Side-chain swaps in a minibinder against an XRE family regulator

A lone phenylalanine stands out among the arginines of the binding site on this target, an XRE family transcriptional regulator from Sphingomonadales (the sequence may cover one domain). The binder, 92 residues long, met the site with its second and third helices. All structures and binding effects described here came from computation rather than experiment.

Target sequence: MRLLTLVERHLKKHGVRPSRFGRVAAGDPRFVFDLRRGREPRATTITRVAGFITAADAQATNLPATSIMDARR

Starting binder: DWAEKLEKKFLKLHEEAKKLLKEFPKNASKADFKKFKKEFDKIADKQVAIFDEFQKEIKKNPGSEELLDEFDDKFDSLMEAYDSLMKKYKNQ

Computed backbone of the complex, before any changes:
């Protein structure tokens, strides 16, 4: 499953704005838009973001969109 | 008033980007699009820097977090408008 598909599903499931997801998961508010444009992230970034999504999806009741994404920065 | 200062800067950049999008010529050449993209990306870079500074300030001074929602909405709107323009230009 491609990273973009995972990201889009996550955004829809949690009601998270693309720029917020990019800031929190990848440190870049353009991250989702760059994916949509066909840019390939570095392999370490792919692993980190996919891991973030997997953890968030597994714990959906414990990870509300805004406050749980939280002070981790 | 750090939040108000950053909000004003972000909104000014937002209006500049909207102007660039509105003024983009219908029959743009590849060179026209390249120049537009360069200017649009400069504005986006500045807004990204504001995102970074805002997040740093919230860490020191909790509060005003809802302004990030406004910034996110406006930034995403610009990116989607830009993507629509790119699709139109690419597709022919």
């Amino acid at each position: 499953m491609r990273l973009l598909t995972l990201v889009e599903r996550h955004l829809k499931k949690h009601g998270v704005r693309p720029s917020r997801f990019g800031r929190v998961a990848a440190g870049d508010p353009r991250f989702v838009f760059d994916l949509r444009r066909g840019r390939e992230p570095r392999a370490t970034t792919i692993t980190r973001v996919a891991g973030f999504i997997t953890a968030a999806d597994a714990q959906a009741t414990n990870l509300p969109a805004t406050s749980i994404m939280d002070a981790r920065r | 008033d750090w939040a108000e200062k950053l909000e004003k800067k972000f909104l000014k950049l937002h209006e500049e980007a909207k102007k660039l999008l509105k003024e983009f010529p219908k029959n743009a050449s590849k060179a026209d699009f390249k120049k537009f993209k360069k200017e649009f990306d400069k504005i986006a870079d500045k807004q990204v820097a504001i995102f970074d500074e805002f997040q740093k300030e919230i860490k020191k001074n909790p509060g005003s977090e809802e302004l990030l929602d406004e910034f996110d909405d406006k930034f995403d709107s610009l990116m989607e408008a830009y993507d629509s323009l790119m699709k139109k230009y690419k597709n022919q």

Each variant was built on the best design so far and compared with it, and all swaps were in the binder. The first, D1S+K42A, changed the N-terminus and a helix 2 lysine, neither in steady contact with the target. It ranked better, and both swaps were carried forward. The new residues made no steady contact either, so the interface did not explain the gain.

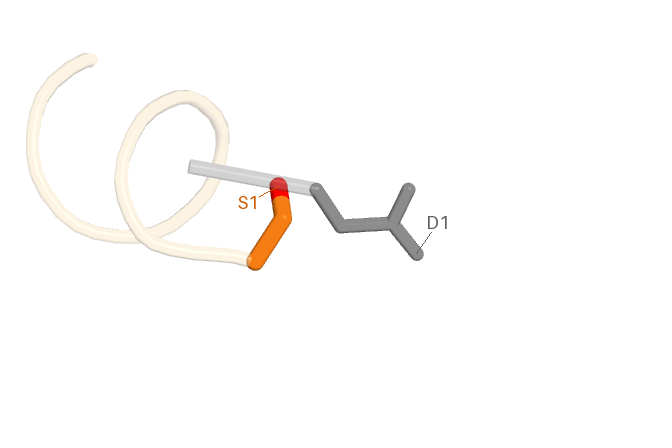
D1S, with no target residue near enough to draw; close-ups show the old side chain in gray, the new in orange and target residues in blue. These views use one predicted model apiece and draw its polar contacts as dashes; the text follows the consensus of the predictions, so the two can differ.

V48Y replaced a helix 2 valine that rested against target P29 and R30. This variant was a poorer predicted binder. The tyrosine hydrogen-bonded to the backbone of target G27 and touched D28 and P29, but left R30, suggesting that a compact side chain fitted this loop better.

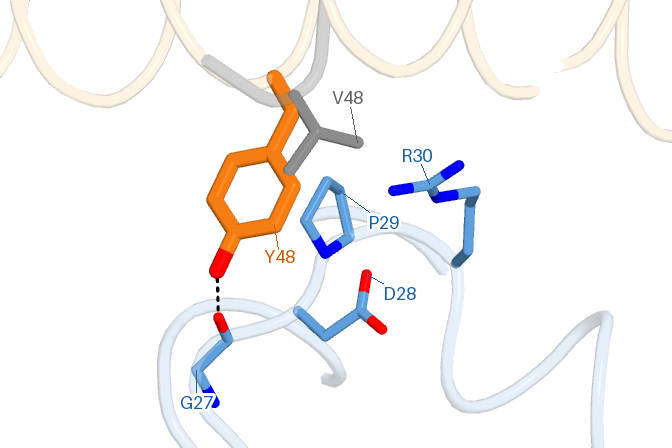
V48Y with target G27, D28, P29 and R30.

F75L altered the helix 3 phenylalanine that also lay against target P29 and R30. The swap was predicted to weaken binding. Leucine touched target S19 and P29 but not R30, and binder D72 lost its hydrogen bond to S19. The flat ring probably filled this space better.

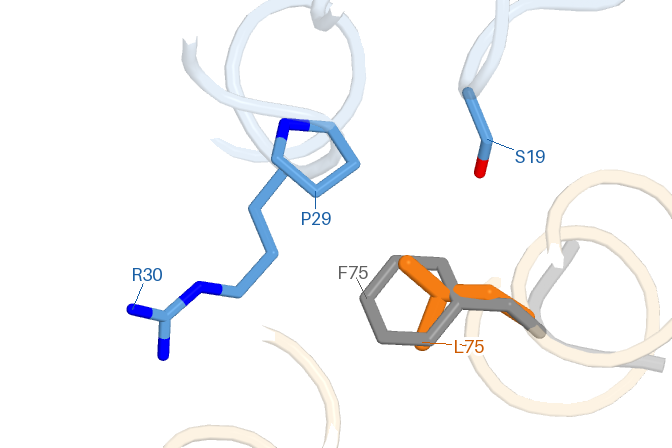
F75L with target S19, P29 and R30.

In F51Y+D73E, the original phenylalanine contacted target R23 and P29, and the aspartate formed a salt bridge with target R17. The ranking was essentially unchanged, and the pair was not kept. Tyrosine retained the same partners, while glutamate lay against R17 without the bridge.

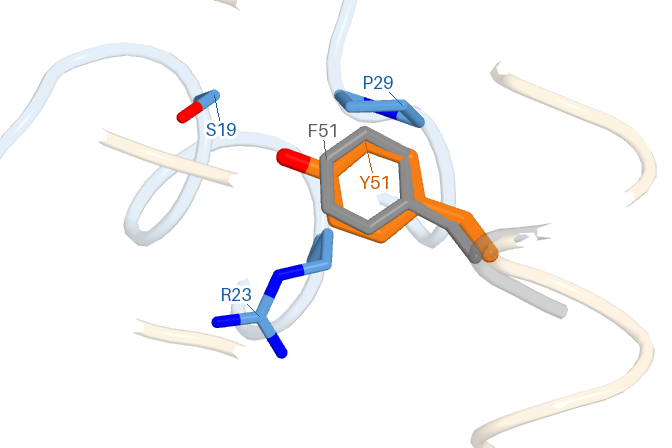
F51Y with target S19, R23 and P29.

E80M exchanged a helix 3 glutamate that only grazed target F33. It was predicted to destabilize the complex. Methionine made no closer contact, so the swap may have given up a negative charge near a positive target for nothing in return.

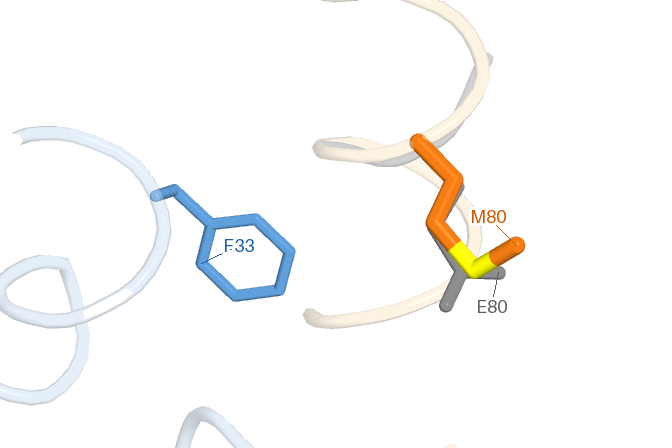
E80M with target F33.

D72T+D73P changed neighboring helix 3 aspartates. D72 had hydrogen-bonded to target S19, touched R20 and formed a salt bridge with R23, while D73 paired with target R17. The variant ranked far worse. Both new residues merely leaned on R17. Lost charge pairing and a proline that could distort the helix were both plausible causes.

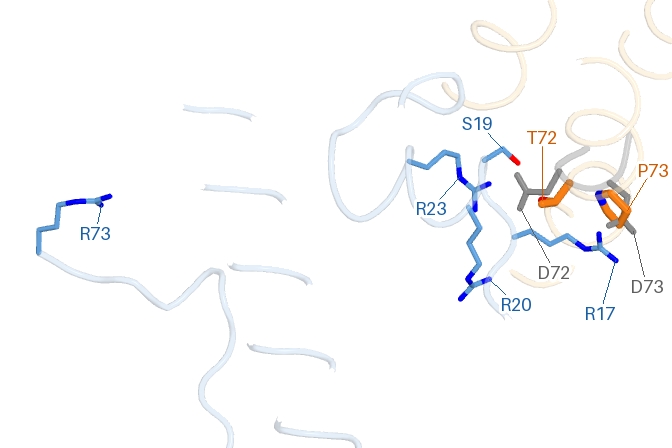
D72T+D73P with target R17, S19, R20 and R23.

K37R+F75W combined a swap at a helix 2 lysine lacking steady target contact with one at the ring beside target P29 and R30. The result was a much poorer predicted binder. The new arginine found no steady partner, whereas tryptophan spread to target S19 and F33 as well. The larger ring may have crowded the site, though it was not tested alone.

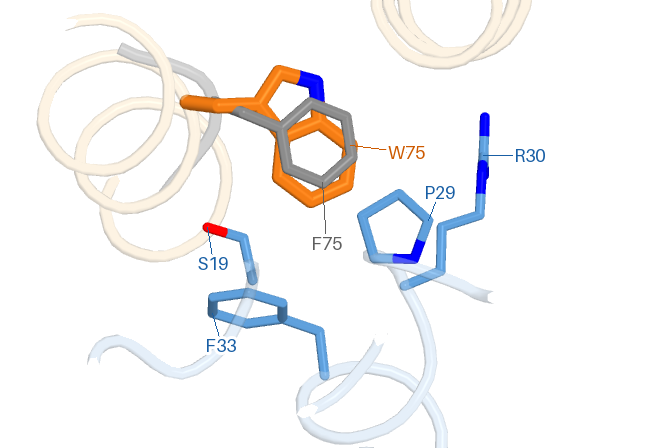
F75W with target S19, P29, R30 and F33.

A44E replaced a helix 2 alanine in marginal contact with target R30. Predicted binding stayed about level, and the swap was dropped. Glutamate did form a salt bridge with R30, but binder D45 already paired with that arginine, perhaps leaving little to gain.

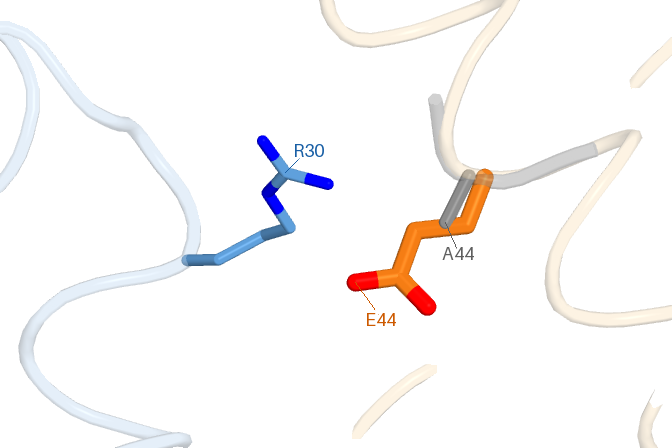
A44E with target R30.

L68A+D76N involved a leucine that brushed target R23 and an aspartate that touched target P18, S19 and F33, hydrogen-bonding to the serine's side chain and backbone. The pair was predicted to weaken binding greatly. Alanine stayed peripheral, and asparagine kept the hydrogen bonds but traded P18 for R17. A charged acceptor may suit the start of this target helix better, although losing the leucine could also have mattered.

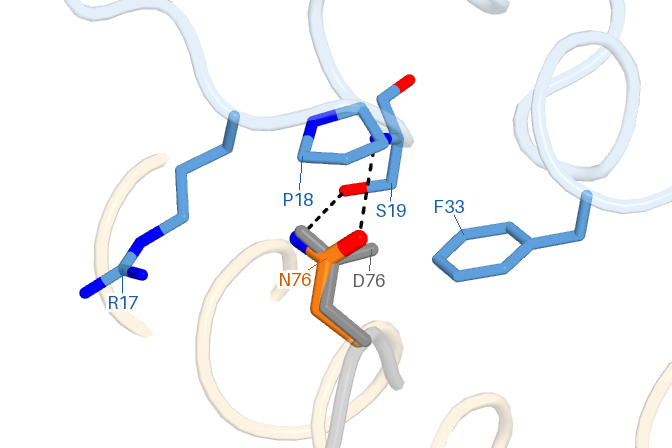
D76N with target R17, P18, S19 and F33.

Q55R+E65P changed a helix 2 glutamine hydrogen-bonded to target R23 and a helix 3 glutamate with no steady target contact. The variant ranked about the same and was set aside. Neither new residue held a target contact, hinting that the hydrogen bond contributed little.

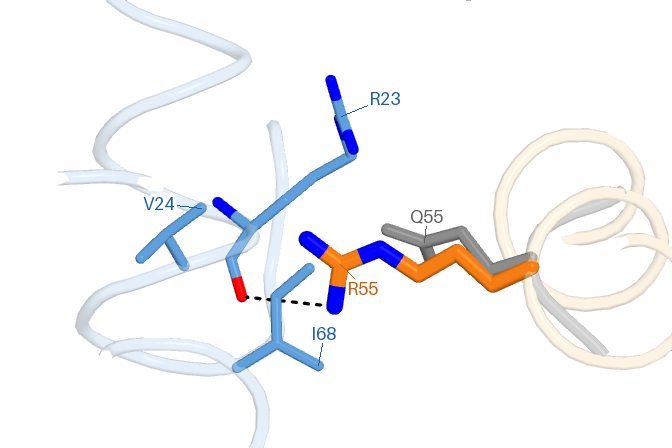
Q55R, with the old binder laid onto the new pose, near target R23 and V24.

D73E by itself lengthened the acid that formed a salt bridge with target R17. It was predicted to stabilize the complex and joined D1S+K42A in the best design so far. Glutamate lay against R17 without bridging it, while binder D69 took over the bridge, D72 touched R17 and F75 reached target S19. The gain probably came from this rearrangement, and F51Y may have offset it earlier.

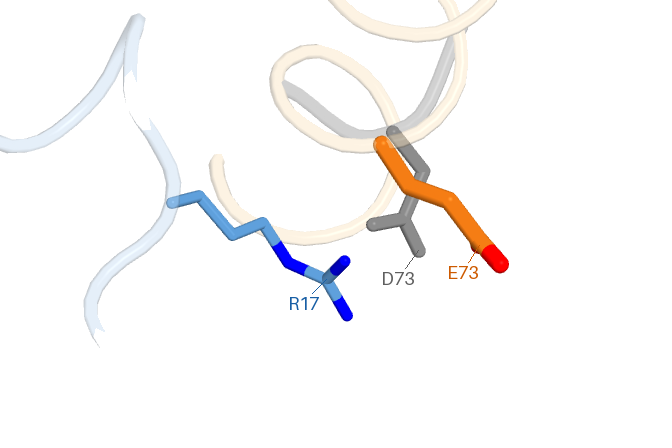
D73E with target R17.

In D72H+F75W, the aspartate had engaged target R17, S19, R20 and R23, and the phenylalanine target S19, P29 and R30. Binding was predicted to weaken sharply. Histidine hydrogen-bonded to S19, R23 and the R20 backbone but lacked the salt bridge to R23, and tryptophan again reached target F33. Lost charge, added bulk or both may have outweighed the new contacts.

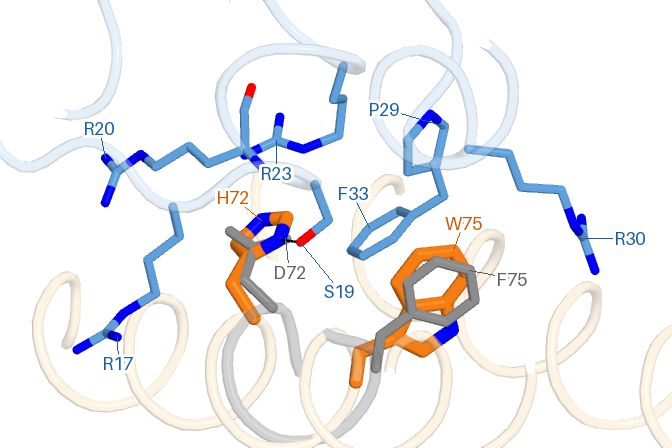
D72H+F75W with target R17, S19, R20, R23, P29, R30 and F33.

D45A+D72V replaced the acids that formed salt bridges with target R30 and R23, respectively. This was a far poorer predicted binder. Alanine scarcely reached R30, and valine touched target R17 and R20 with no bond to S19 or R23. Binder D69 also lost its bridge to R17. Leaving arginines without partners was the likely cost, though it could not be divided between the swaps.

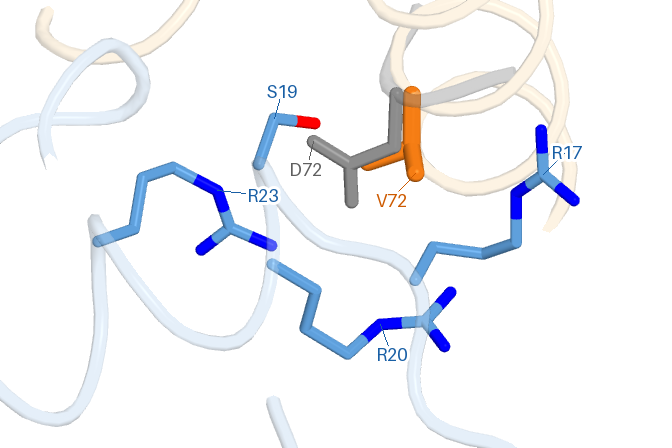
D72V with target R17, S19, R20 and R23.

Q55E placed an acid where glutamine had hydrogen-bonded to target R23. The ranking hardly moved, and glutamine was retained. Glutamate formed a salt bridge with R23, possibly a redundant one, since binder D72 already supplied that charge.

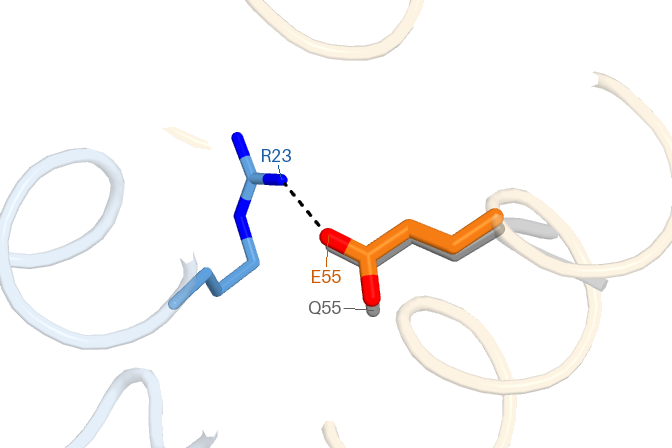
Q55E with target R23.

N91A changed an asparagine at the end of helix 3 that had no steady target contact. Predicted stability was much the same, and the swap was not adopted. Alanine likewise stayed clear of the interface.

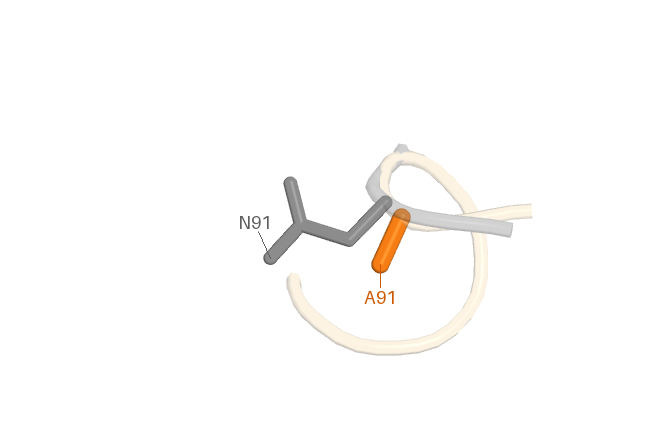
N91A, with no target residue near enough to draw.

D72E added a methylene to the aspartate that touched target R17 and R20, hydrogen-bonded to S19 and paired with R23. It ranked worse. Glutamate formed salt bridges with R20 and R23 but lost the R17 contact and the side-chain hydrogen bond to S19, and binder D76 lost touch with target P18. With charge preserved, the result suggested that length mattered too.

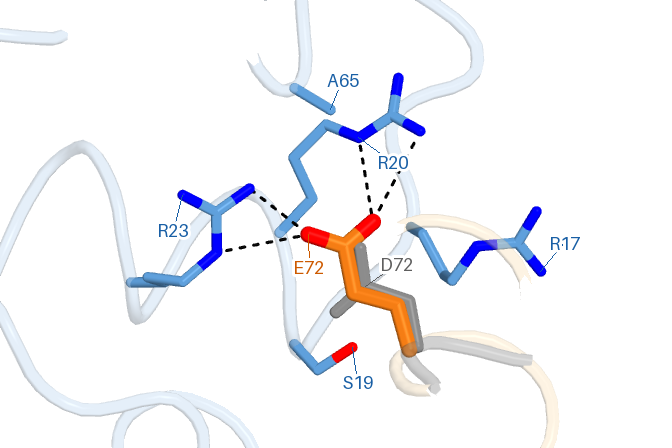
D72E, with the old binder laid onto the new pose, near target R17, S19, R20 and R23.

D72S+M79R changed that same aspartate and a helix 3 methionine resting on target F33. The pair was predicted to destabilize the complex severely. Serine hydrogen-bonded to target R23, and through its backbone to S19, but made no salt bridge. Arginine still touched F33 while bringing positive charge close to target R30 and R37. Both lost attraction and new repulsion may have contributed.

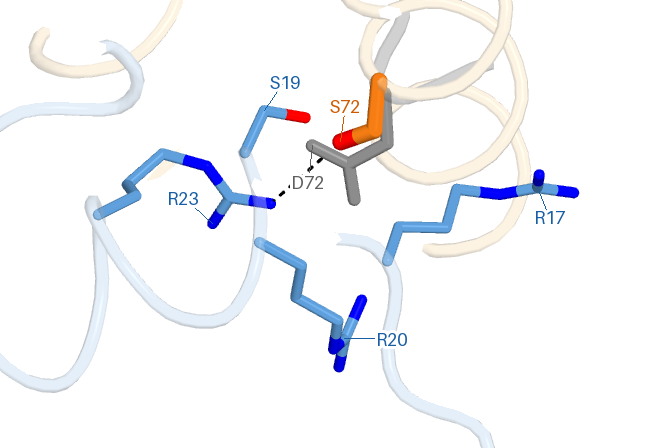
D72S, with the old binder laid onto the new pose, near target R17, S19, R20 and R23.

The best design overall was D1S+K42A+D73E. It ranked far better than the starting binder, and its interface was predicted with confidence.

Final binder: SWAEKLEKKFLKLHEEAKKLLKEFPKNASKADFKKFKKEFDAIADKQVAIFDEFQKEIKKNPGSEELLDEFDEKFDSLMEAYDSLMKKYKNQ

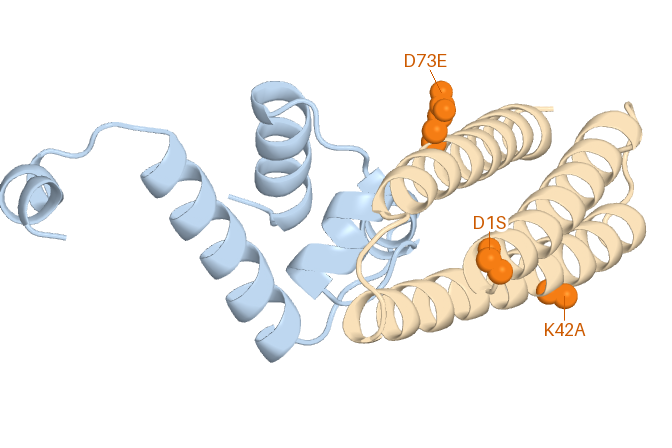
The final complex, with the target in pale blue, the binder in pale orange and side chains that differ from the start as orange spheres.

The predictions favored an acidic binder face around a closely fitted nonpolar patch. Binder D45, D69, D72 and D83 paired with target R30, R17, R23 and R37, respectively. Position 72 did best as aspartate, which combined charge with a side-chain hydrogen bond to target S19, and position 73 as glutamate. Binder D76 also held S19, though its role was never isolated. Binder V48, F51 and F75 covered target P29, with compact valine preferred at 48 and phenylalanine at 75, while M79 rested on target F33 and Y82 on target R37.

The predictions argued against removing interface acids or the nearby binder E80 and, less firmly because the swaps came in pairs, against tryptophan at 75, proline at 73 and positive charge at 79. Extra acids at binder positions 44 and 55, facing arginines that already had partners, brought no predicted benefit.